# A nanobody against a bacterial YdhG-like protein

An isoleucine sits on a loop of the target, a bacterial YdhG-like domain-containing protein, and three of the nanobody's framework side chains gather around it. All structures and outcomes here come from computation, and none from experiment.

Target sequence: MTNIETFAAVFDRLKQIAQRYADKLIVSKDSPGNYYLDTNYIRDNERALFFGAVQVKKYYVSYHLMPLYVFPELKETISPQLKKRMQGKACFNFRSVNEELFKELAELSDRGLAKYQEAGYI

Starting nanobody: QVQLQESGGGLVQPGGSLRLSCAASGSLSKYYNLGWYRQPPGKQREWVATITSDGRTNYADSVKGRFAISRDNAKNTVYLQMNDLKPEDTAVYYCNARDGGDESWGQGTQVTVSS

Structure prediction before any mutation:
Amino acid sequence: MTNIETFAAVFDRLKQIAQRYADKLIVSKDSPGNYYLDTNYIRDNERALFFGAVQVKKYYVSYHLMPLYVFPELKETISPQLKKRMQGKACFNFRSVNEELFKELAELSDRGLAKYQEAGYI
Amino acid sequence: QVQLQESGGGLVQPGGSLRLSCAASGSLSKYYNLGWYRQPPGKQREWVATITSDGRTNYADSVKGRFAISRDNAKNTVYLQMNDLKPEDTAVYYCNARDGGDESWGQGTQVTVSS
Repeated sequence: MTNIETFAAVFDRLKQIAQRYADKLIVSKDSPGNYYLDTNYIRDNERALFFGAVQVKKYYVSYHLMPLYVFPELKETISPQLKKRMQGKACFNFRSVNEELFKELAELSDRGLAKYQEAGYI
Repeated sequence: QVQLQESGGGLVQPGGSLRLSCAASGSLSKYYNLGWYRQPPGKQREWVATITSDGRTNYADSVKGRFAISRDNAKNTVYLQMNDLKPEDTAVYYCNARDGGDESWGQGTQVTVSS
């Protein structure tokens, strides 16, 4: 019906993906329209290494996956259709639920977590 | 950005206990994630414990069963109860507050575990 109701559904589905990693990470925000995951790894600049987030924005719902920025080779596996949703180096924007893209995003997120684990960030 | 101040550090014998406090200059209730970190001599800062605004706690494996984090919203204070202290717990302990991208650190308090 409204963008608000549609974005709530998109947020809930994307949050379900991100929540799969919560027991290995630090949930640093969990409120309506906001879900943030950090690692417990503290960088040389004394800031926690960010993993990802789901945020409701004015015009879309964003899924942030910082492993794509840290390990750019992960982007080589992204389908053309999912790339159309990319903004910047590590963010995907959605206006509606797309189960095929969300399945791909979940698989990409699994690889992102694995890369962080291999690097010692988790 | 809230200002955080730790207290309660000191010298303690192995097997002893300490309780760290972290007082905030403003409301801690708006920060989803509060935590304690430590920096052992010559090492990088490492995570110790976190507590969420809904009361969920999580601990590093090295301190599970010995340390307990808690928060007191009325006093704008977070605590770390440290029991059965070991020499490897020697570090500067830092309080941390997070709400998504917003992050604040305290100045640190020294804990030394030595015979």

Residues are numbered sequentially along each chain, without an antibody numbering scheme. That isoleucine is the target's Ile42, met by the binder's Tyr37, Arg45 and Trp105. The binder's CDR1 and CDR3 loops lie along a target strand running from Ile26 to Asp30. Each step changes the current lead, the best design so far, and is compared with it.

## Step 1: T52I and E103N

The binder's Thr52, in CDR2, has no lasting target contact, and its Glu103, in CDR3, only grazes the target's Glu46, Arg47 and Ala48. What happens when they become isoleucine and asparagine?

The pair comes out behind in the prediction and is dropped. The model cannot place the variant with confidence. Such sparse contacts do not explain the loss, and neither change can be singled out.

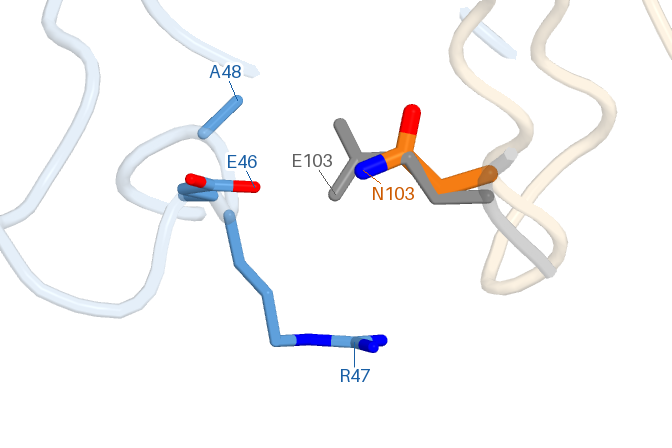
E103N near the target's Glu46, Arg47 and Ala48, with the old side chain gray, the new one orange and target residues blue. Only one of the repeated predictions is pictured each time, with dashes for its possible hydrogen bonds; the discussion ignores those that don't recur across predictions.

## Step 2: R98S

In CDR3, Arg98 rests against the target's Ser28 and forms a salt bridge with its Asp38. How does serine fare there?

The variant is far less likely to bind, by the model, and has no reliable pose. Serine is short and neutral, so it presumably cannot reach the aspartate or balance its charge.

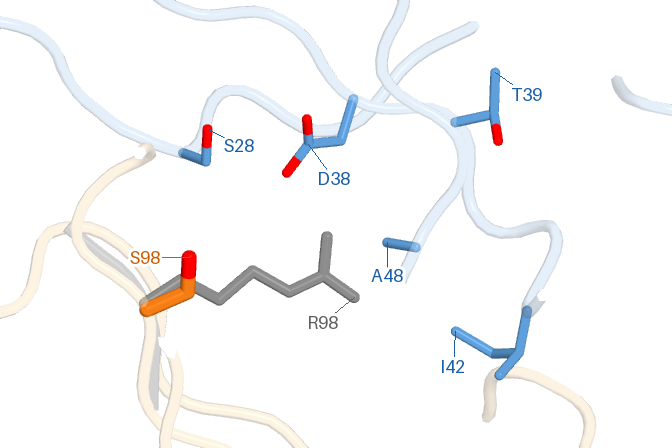
R98S on the earlier design's pose, with the target's Ser28 and Asp38.

## Step 3: N33E and R98T

The binder's Asn33, in CDR1, hydrogen-bonds to the backbone of the target's Val27 and touches Ser28, while Arg98 pairs with the target's Asp38. What do glutamate at 33 and threonine at 98 do?

Together they are predicted to impair binding severely, leaving the pose uncertain. Losing the arginine could be enough, as in step 2, so the glutamate's own effect is unknown.

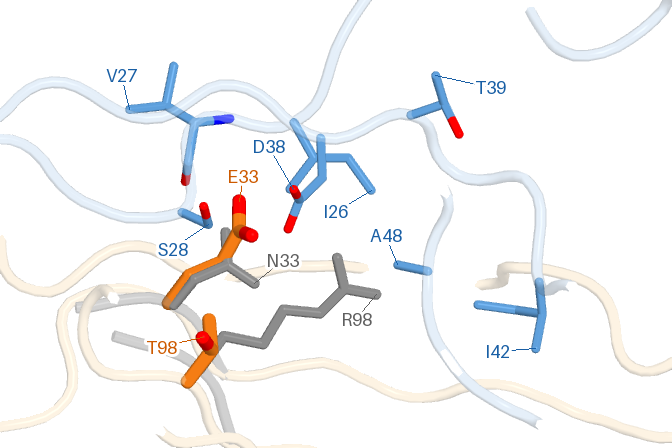
N33E and R98T on the earlier design's pose, with the target's Val27, Ser28 and Asp38.

## Step 4: D99L

Asp99, in CDR3, lies against the target's Lys29 and makes a salt bridge with it. Can leucine take its place?

Leucine falls far behind in the prediction, with no dependable pose. It could lie along the lysine's carbon chain, but it offers nothing to the charged tip, which probably matters more.

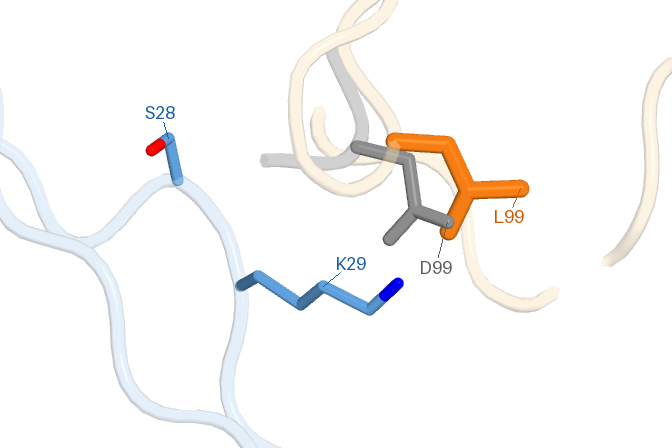
D99L on the earlier design's pose, with the target's Ser28 and Lys29.

## Step 5: D54E

The binder's Asp54, in CDR2, makes no consistent contact with the target. Does lengthening it by one carbon matter?

This change is predicted to improve binding, and Glu54 joins the current lead. Its only new neighbour is the target's Asp30, a like charge that would normally repel it, so the contacts do not account for the gain.

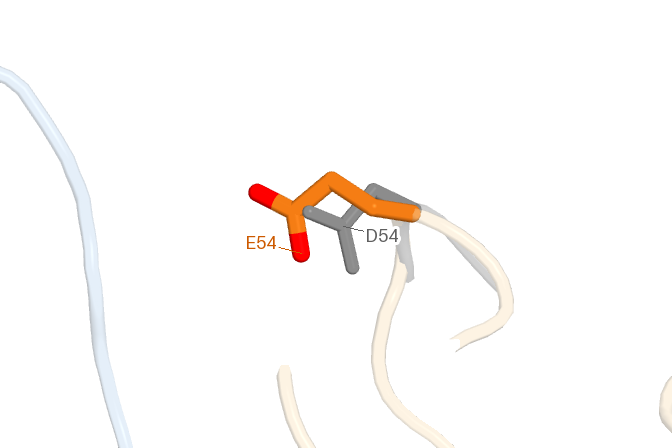
D54E, with no target residue close enough to be drawn.

## Step 6: D99Y

The binder's Asp99 still pairs with the target's Lys29. What about tyrosine, whose ring can interact with a positive charge?

Predicted binding diminishes sharply, and the model settles on no trustworthy pose. A bulky, neutral ring seems a poor substitute for a carboxylate here.

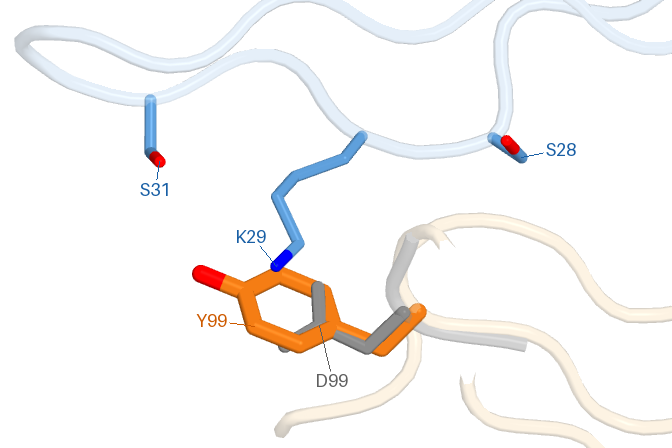
D99Y beside the target's Ser28, Lys29 and Ser31.

## Step 7: N58R

Asn58, in CDR2, has no lasting contact with the target. What does the much longer arginine do?

The variant is more likely to bind, by the model, and becomes the current lead. Arg58 hydrogen-bonds to the backbone of the target's Asp23 and Leu25, in the loop just before the strand. Its length and multiple hydrogen-bond donors probably let it reach carbonyl oxygens that asparagine cannot, adding an anchor.

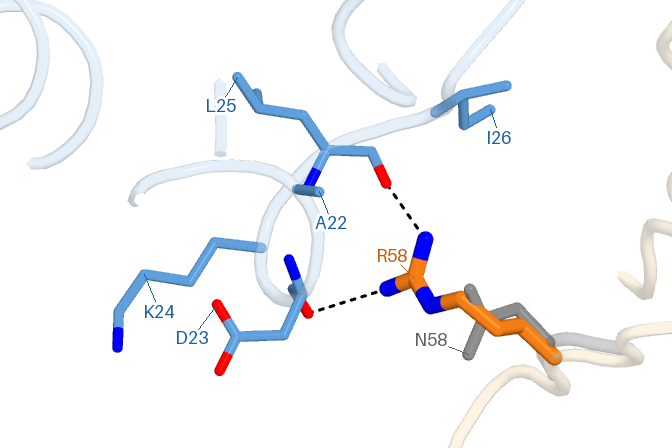
N58R beside the target's residues Ala22 to Ile26.

## Step 8: Y32R and R58G

Tyr32, in CDR1, covers the target's Val27, Ser28, Lys29 and Asp30, and the binder's Arg58 holds the backbone of the preceding loop. How does a design with arginine at 32 and glycine at 58 compare?

It comes out far behind in the prediction and cannot be placed reliably. Two sets of contacts are disturbed at once, so this step cannot divide the loss between them.

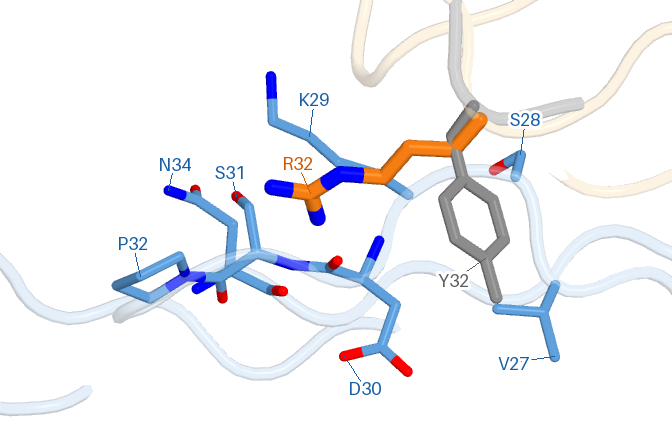
Y32R on the earlier design's pose, with the target's Val27 to Asp30.

## Step 9: Y32R

Here Arg58 stays, and only the binder's tyrosine lying across the target's Val27 to Asp30 is replaced. What does arginine do on its own?

The single change is predicted to impair binding greatly, again with an uncertain pose. Arginine might pair with the target's Asp30, but it would also approach Lys29, and its flexible chain likely cannot cover the strand as a flat ring does.

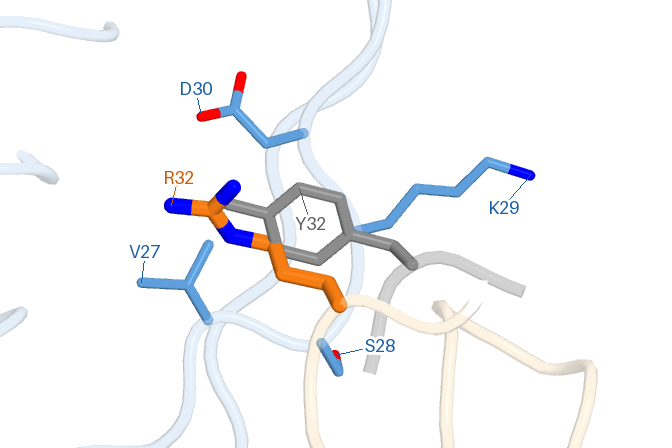
Y32R beside the target's Val27, Ser28, Lys29 and Asp30.

## Step 10: G100P

Gly100, in CDR3, shares a backbone-to-backbone hydrogen bond with the target's Ser28. What follows from putting proline there?

The model rates the variant much less likely to bind and gives no firm pose. Proline has no backbone NH and restricts the loop's shape, and either feature could break that bond.

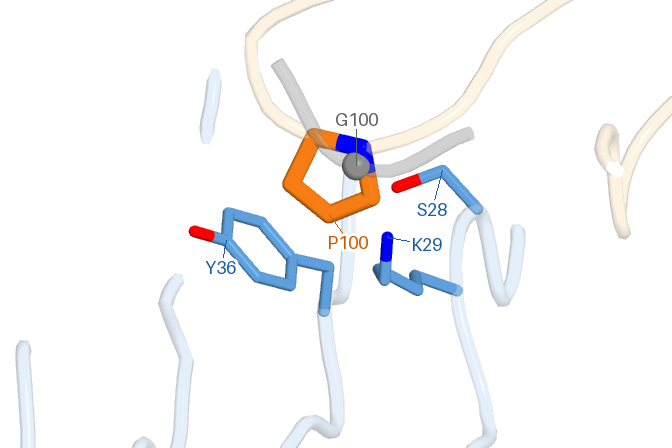
G100P on the earlier design's pose, with the target's Ser28, Lys29 and Tyr36.

## Step 11: D99R

The binder's Asp99 offers a negative charge to the target's Lys29. What if the charge is reversed?

Arginine is predicted to diminish binding steeply, and no convincing pose emerges. Attraction to the lysine presumably turns into repulsion.

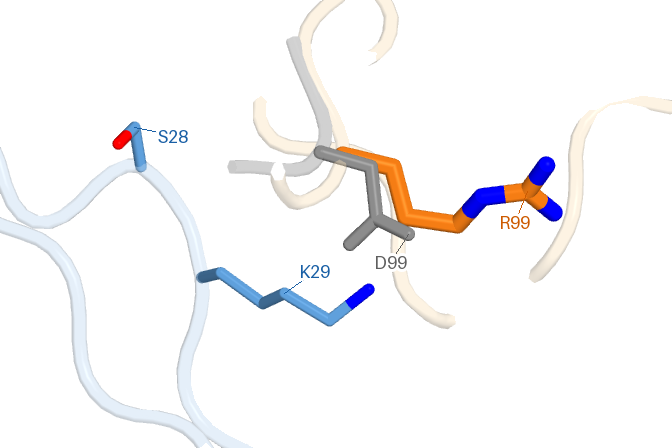
D99R on the earlier design's pose, with the target's Ser28 and Lys29.

## Step 12: R58N and E103Q

In the current lead, Arg58 bonds to the backbone of the target's Asp23 and Leu25, and Glu103 now makes a salt bridge with the target's Arg47. How do two neutral amides compare?

The pair comes out behind in the prediction, so the current lead stands. Asn58 loses steady contact, and Gln103 only brushes the target's Glu46 to Ala48. Undoing step 7 could explain this, and the cost of the lost salt bridge is not isolated.

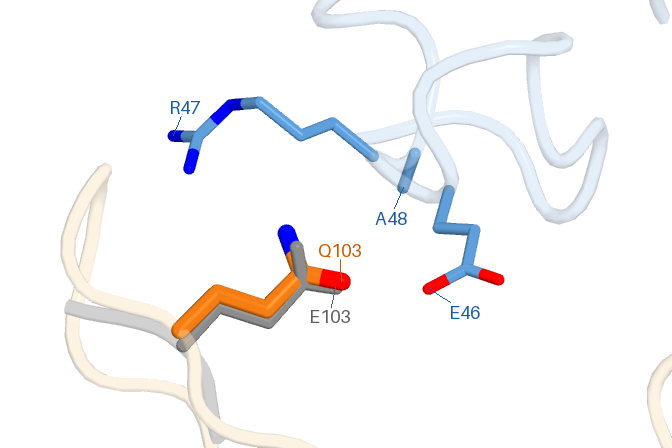
E103Q near the target's Glu46, Arg47 and Ala48.

## Step 13: D99E and E103S

The binder's Asp99 and Glu103 form salt bridges with the target's Lys29 and Arg47, respectively. What happens with glutamate at 99 and serine at 103?

These changes are predicted to boost binding, and both enter the current lead. Glu99 lies against Lys29 without a salt bridge, Ser103 makes no lasting contact, and the binder's framework Gln44 newly meets the target's Tyr41.

Neither salt bridge is therefore indispensable in the model. Glutamate keeps a negative charge near the lysine, and a small shift in pose may bring Gln44 in, but neither change can take the credit alone.

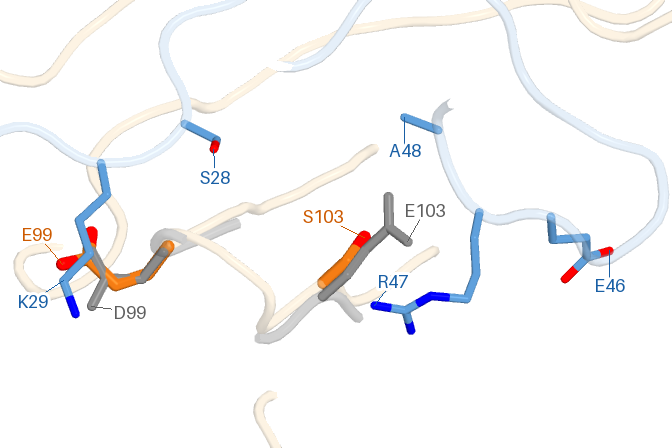
D99E and E103S with the target's Ser28, Lys29 and Glu46 to Ala48.

## Step 14: L34G and R58N

Leu34, in CDR1, has no steady target contact, while Arg58 keeps its backbone bonds and now also touches the target's Lys24. How do glycine at 34 and asparagine at 58 fare?

By the model, this variant is far less likely to bind, and its pose is unresolved. Earlier designs with Asn58 kept a pose, so the glycine may add damage, perhaps by removing a side chain that supports the nanobody's fold. It is not tested alone.

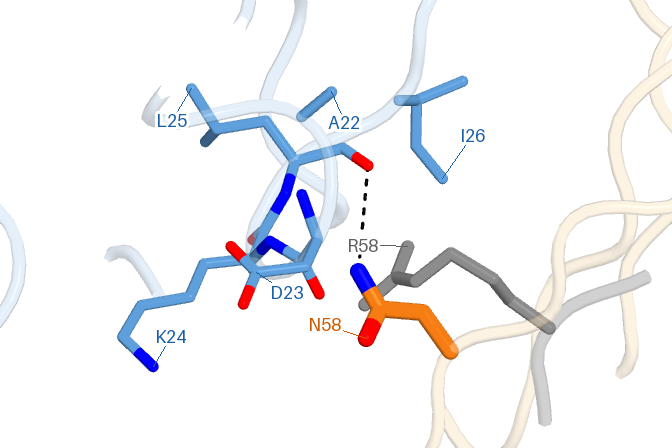
R58N beside the target's residues Ala22 to Ile26.

## Step 15: Y32N

The binder's Tyr32 still spans the target's Val27 to Asp30. Can a small polar side chain serve?

Asparagine is predicted to impair binding heavily, with no secure pose. Since arginine also falls short, the ring's broad surface is probably what this position supplies.

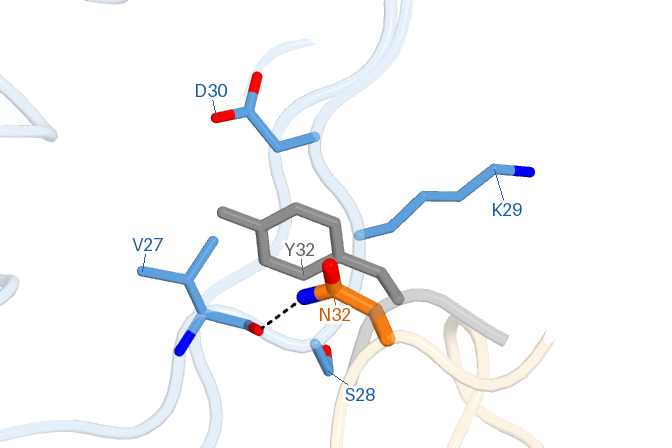
Y32N beside the target's Val27, Ser28, Lys29 and Asp30.

## Step 16: R58V

The binder's Arg58 contacts the target's Asp23, Lys24 and Leu25. What does a compact hydrophobic residue do instead?

Valine lands far behind in the prediction, and the model cannot position the binder reliably. Its side chain cannot make the hydrogen bonds. Earlier designs with Asn58 hold a pose without them, however, so lost contacts may be only part of the reason.

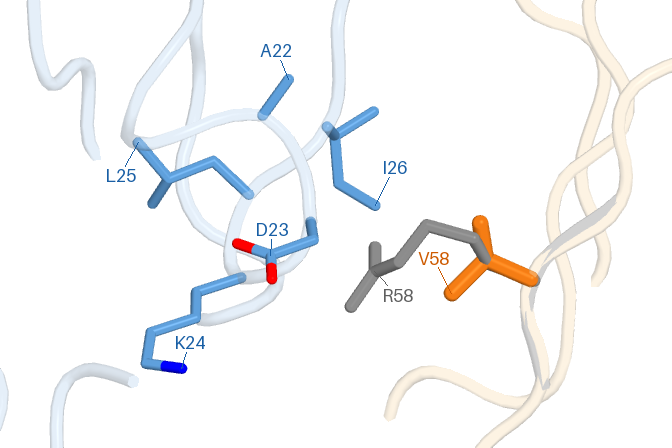
R58V on the earlier design's pose, with the target's Ala22 to Ile26.

## Step 17: E99F

The binder's Glu99 rests on the target's Lys29. How does phenylalanine compare?

It is predicted to diminish binding greatly and is not kept. Phe99 still touches Lys29, and Gly100 makes a backbone hydrogen bond to the target's Ser28, but Gln44 loses its contact with the target's Tyr41 and its bond to the Ile42 backbone. Touching the lysine seems insufficient, since every non-acidic residue tried here fares much worse.

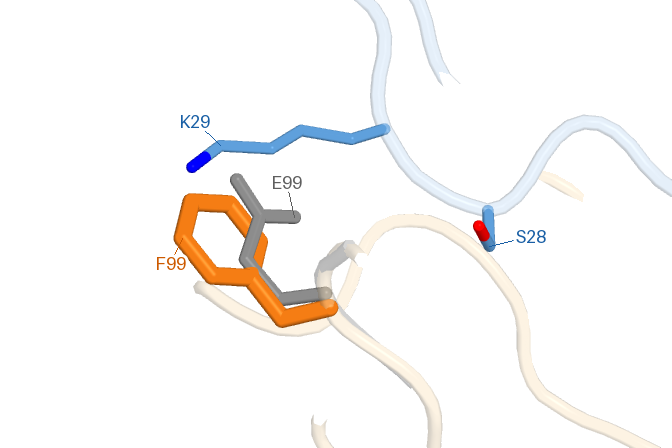
E99F beside the target's Ser28 and Lys29.

## The resulting design

The best design overall carries D54E, N58R, D99E and E103S. It comes out far ahead of the start in the prediction, with a confidently modelled interface.

Final nanobody: QVQLQESGGGLVQPGGSLRLSCAASGSLSKYYNLGWYRQPPGKQREWVATITSEGRTRYADSVKGRFAISRDNAKNTVYLQMNDLKPEDTAVYYCNAREGGDSSWGQGTQVTVSS

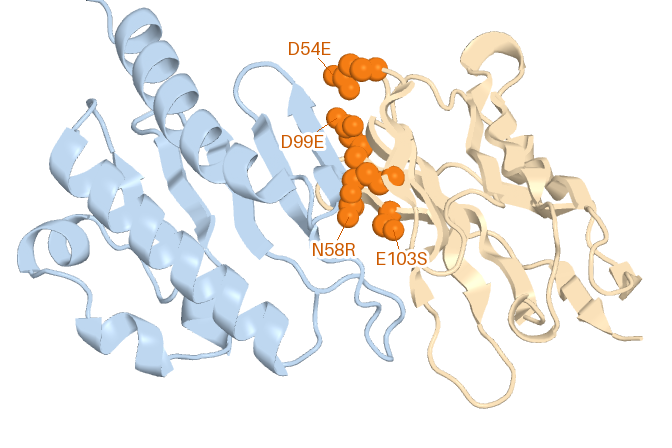
The final complex, with the target pale blue, the binder pale orange and the side chains that differ from the start as orange spheres.

## What this target wants from a binder

Along the target's strands, the predictions favor a broad ring at binder position 32, arginine at 98 to meet Asp38, an acid at 99 beside Lys29, and glycine at 100 for the backbone bond to Ser28. In CDR2 they favor arginine at 58, reaching the backbone of the target's Asp23 and Leu25, and glutamate at 54, for reasons that remain unclear. The binder's position 103 appears not to need a charge.

The binder's Asn33 bonds to the target's Val27 backbone, and its Tyr37, Gln44, Arg45, Trp47 and Trp105 engage the loop from the target's Asn40 to Glu46. These help carry the modelled interface, though none is changed on its own.

The predictions argue against replacing the ring at 32 with a flexible or small polar side chain, shortening Arg58 or Arg98, placing a hydrophobic, aromatic or positive residue at 99, and putting proline at 100.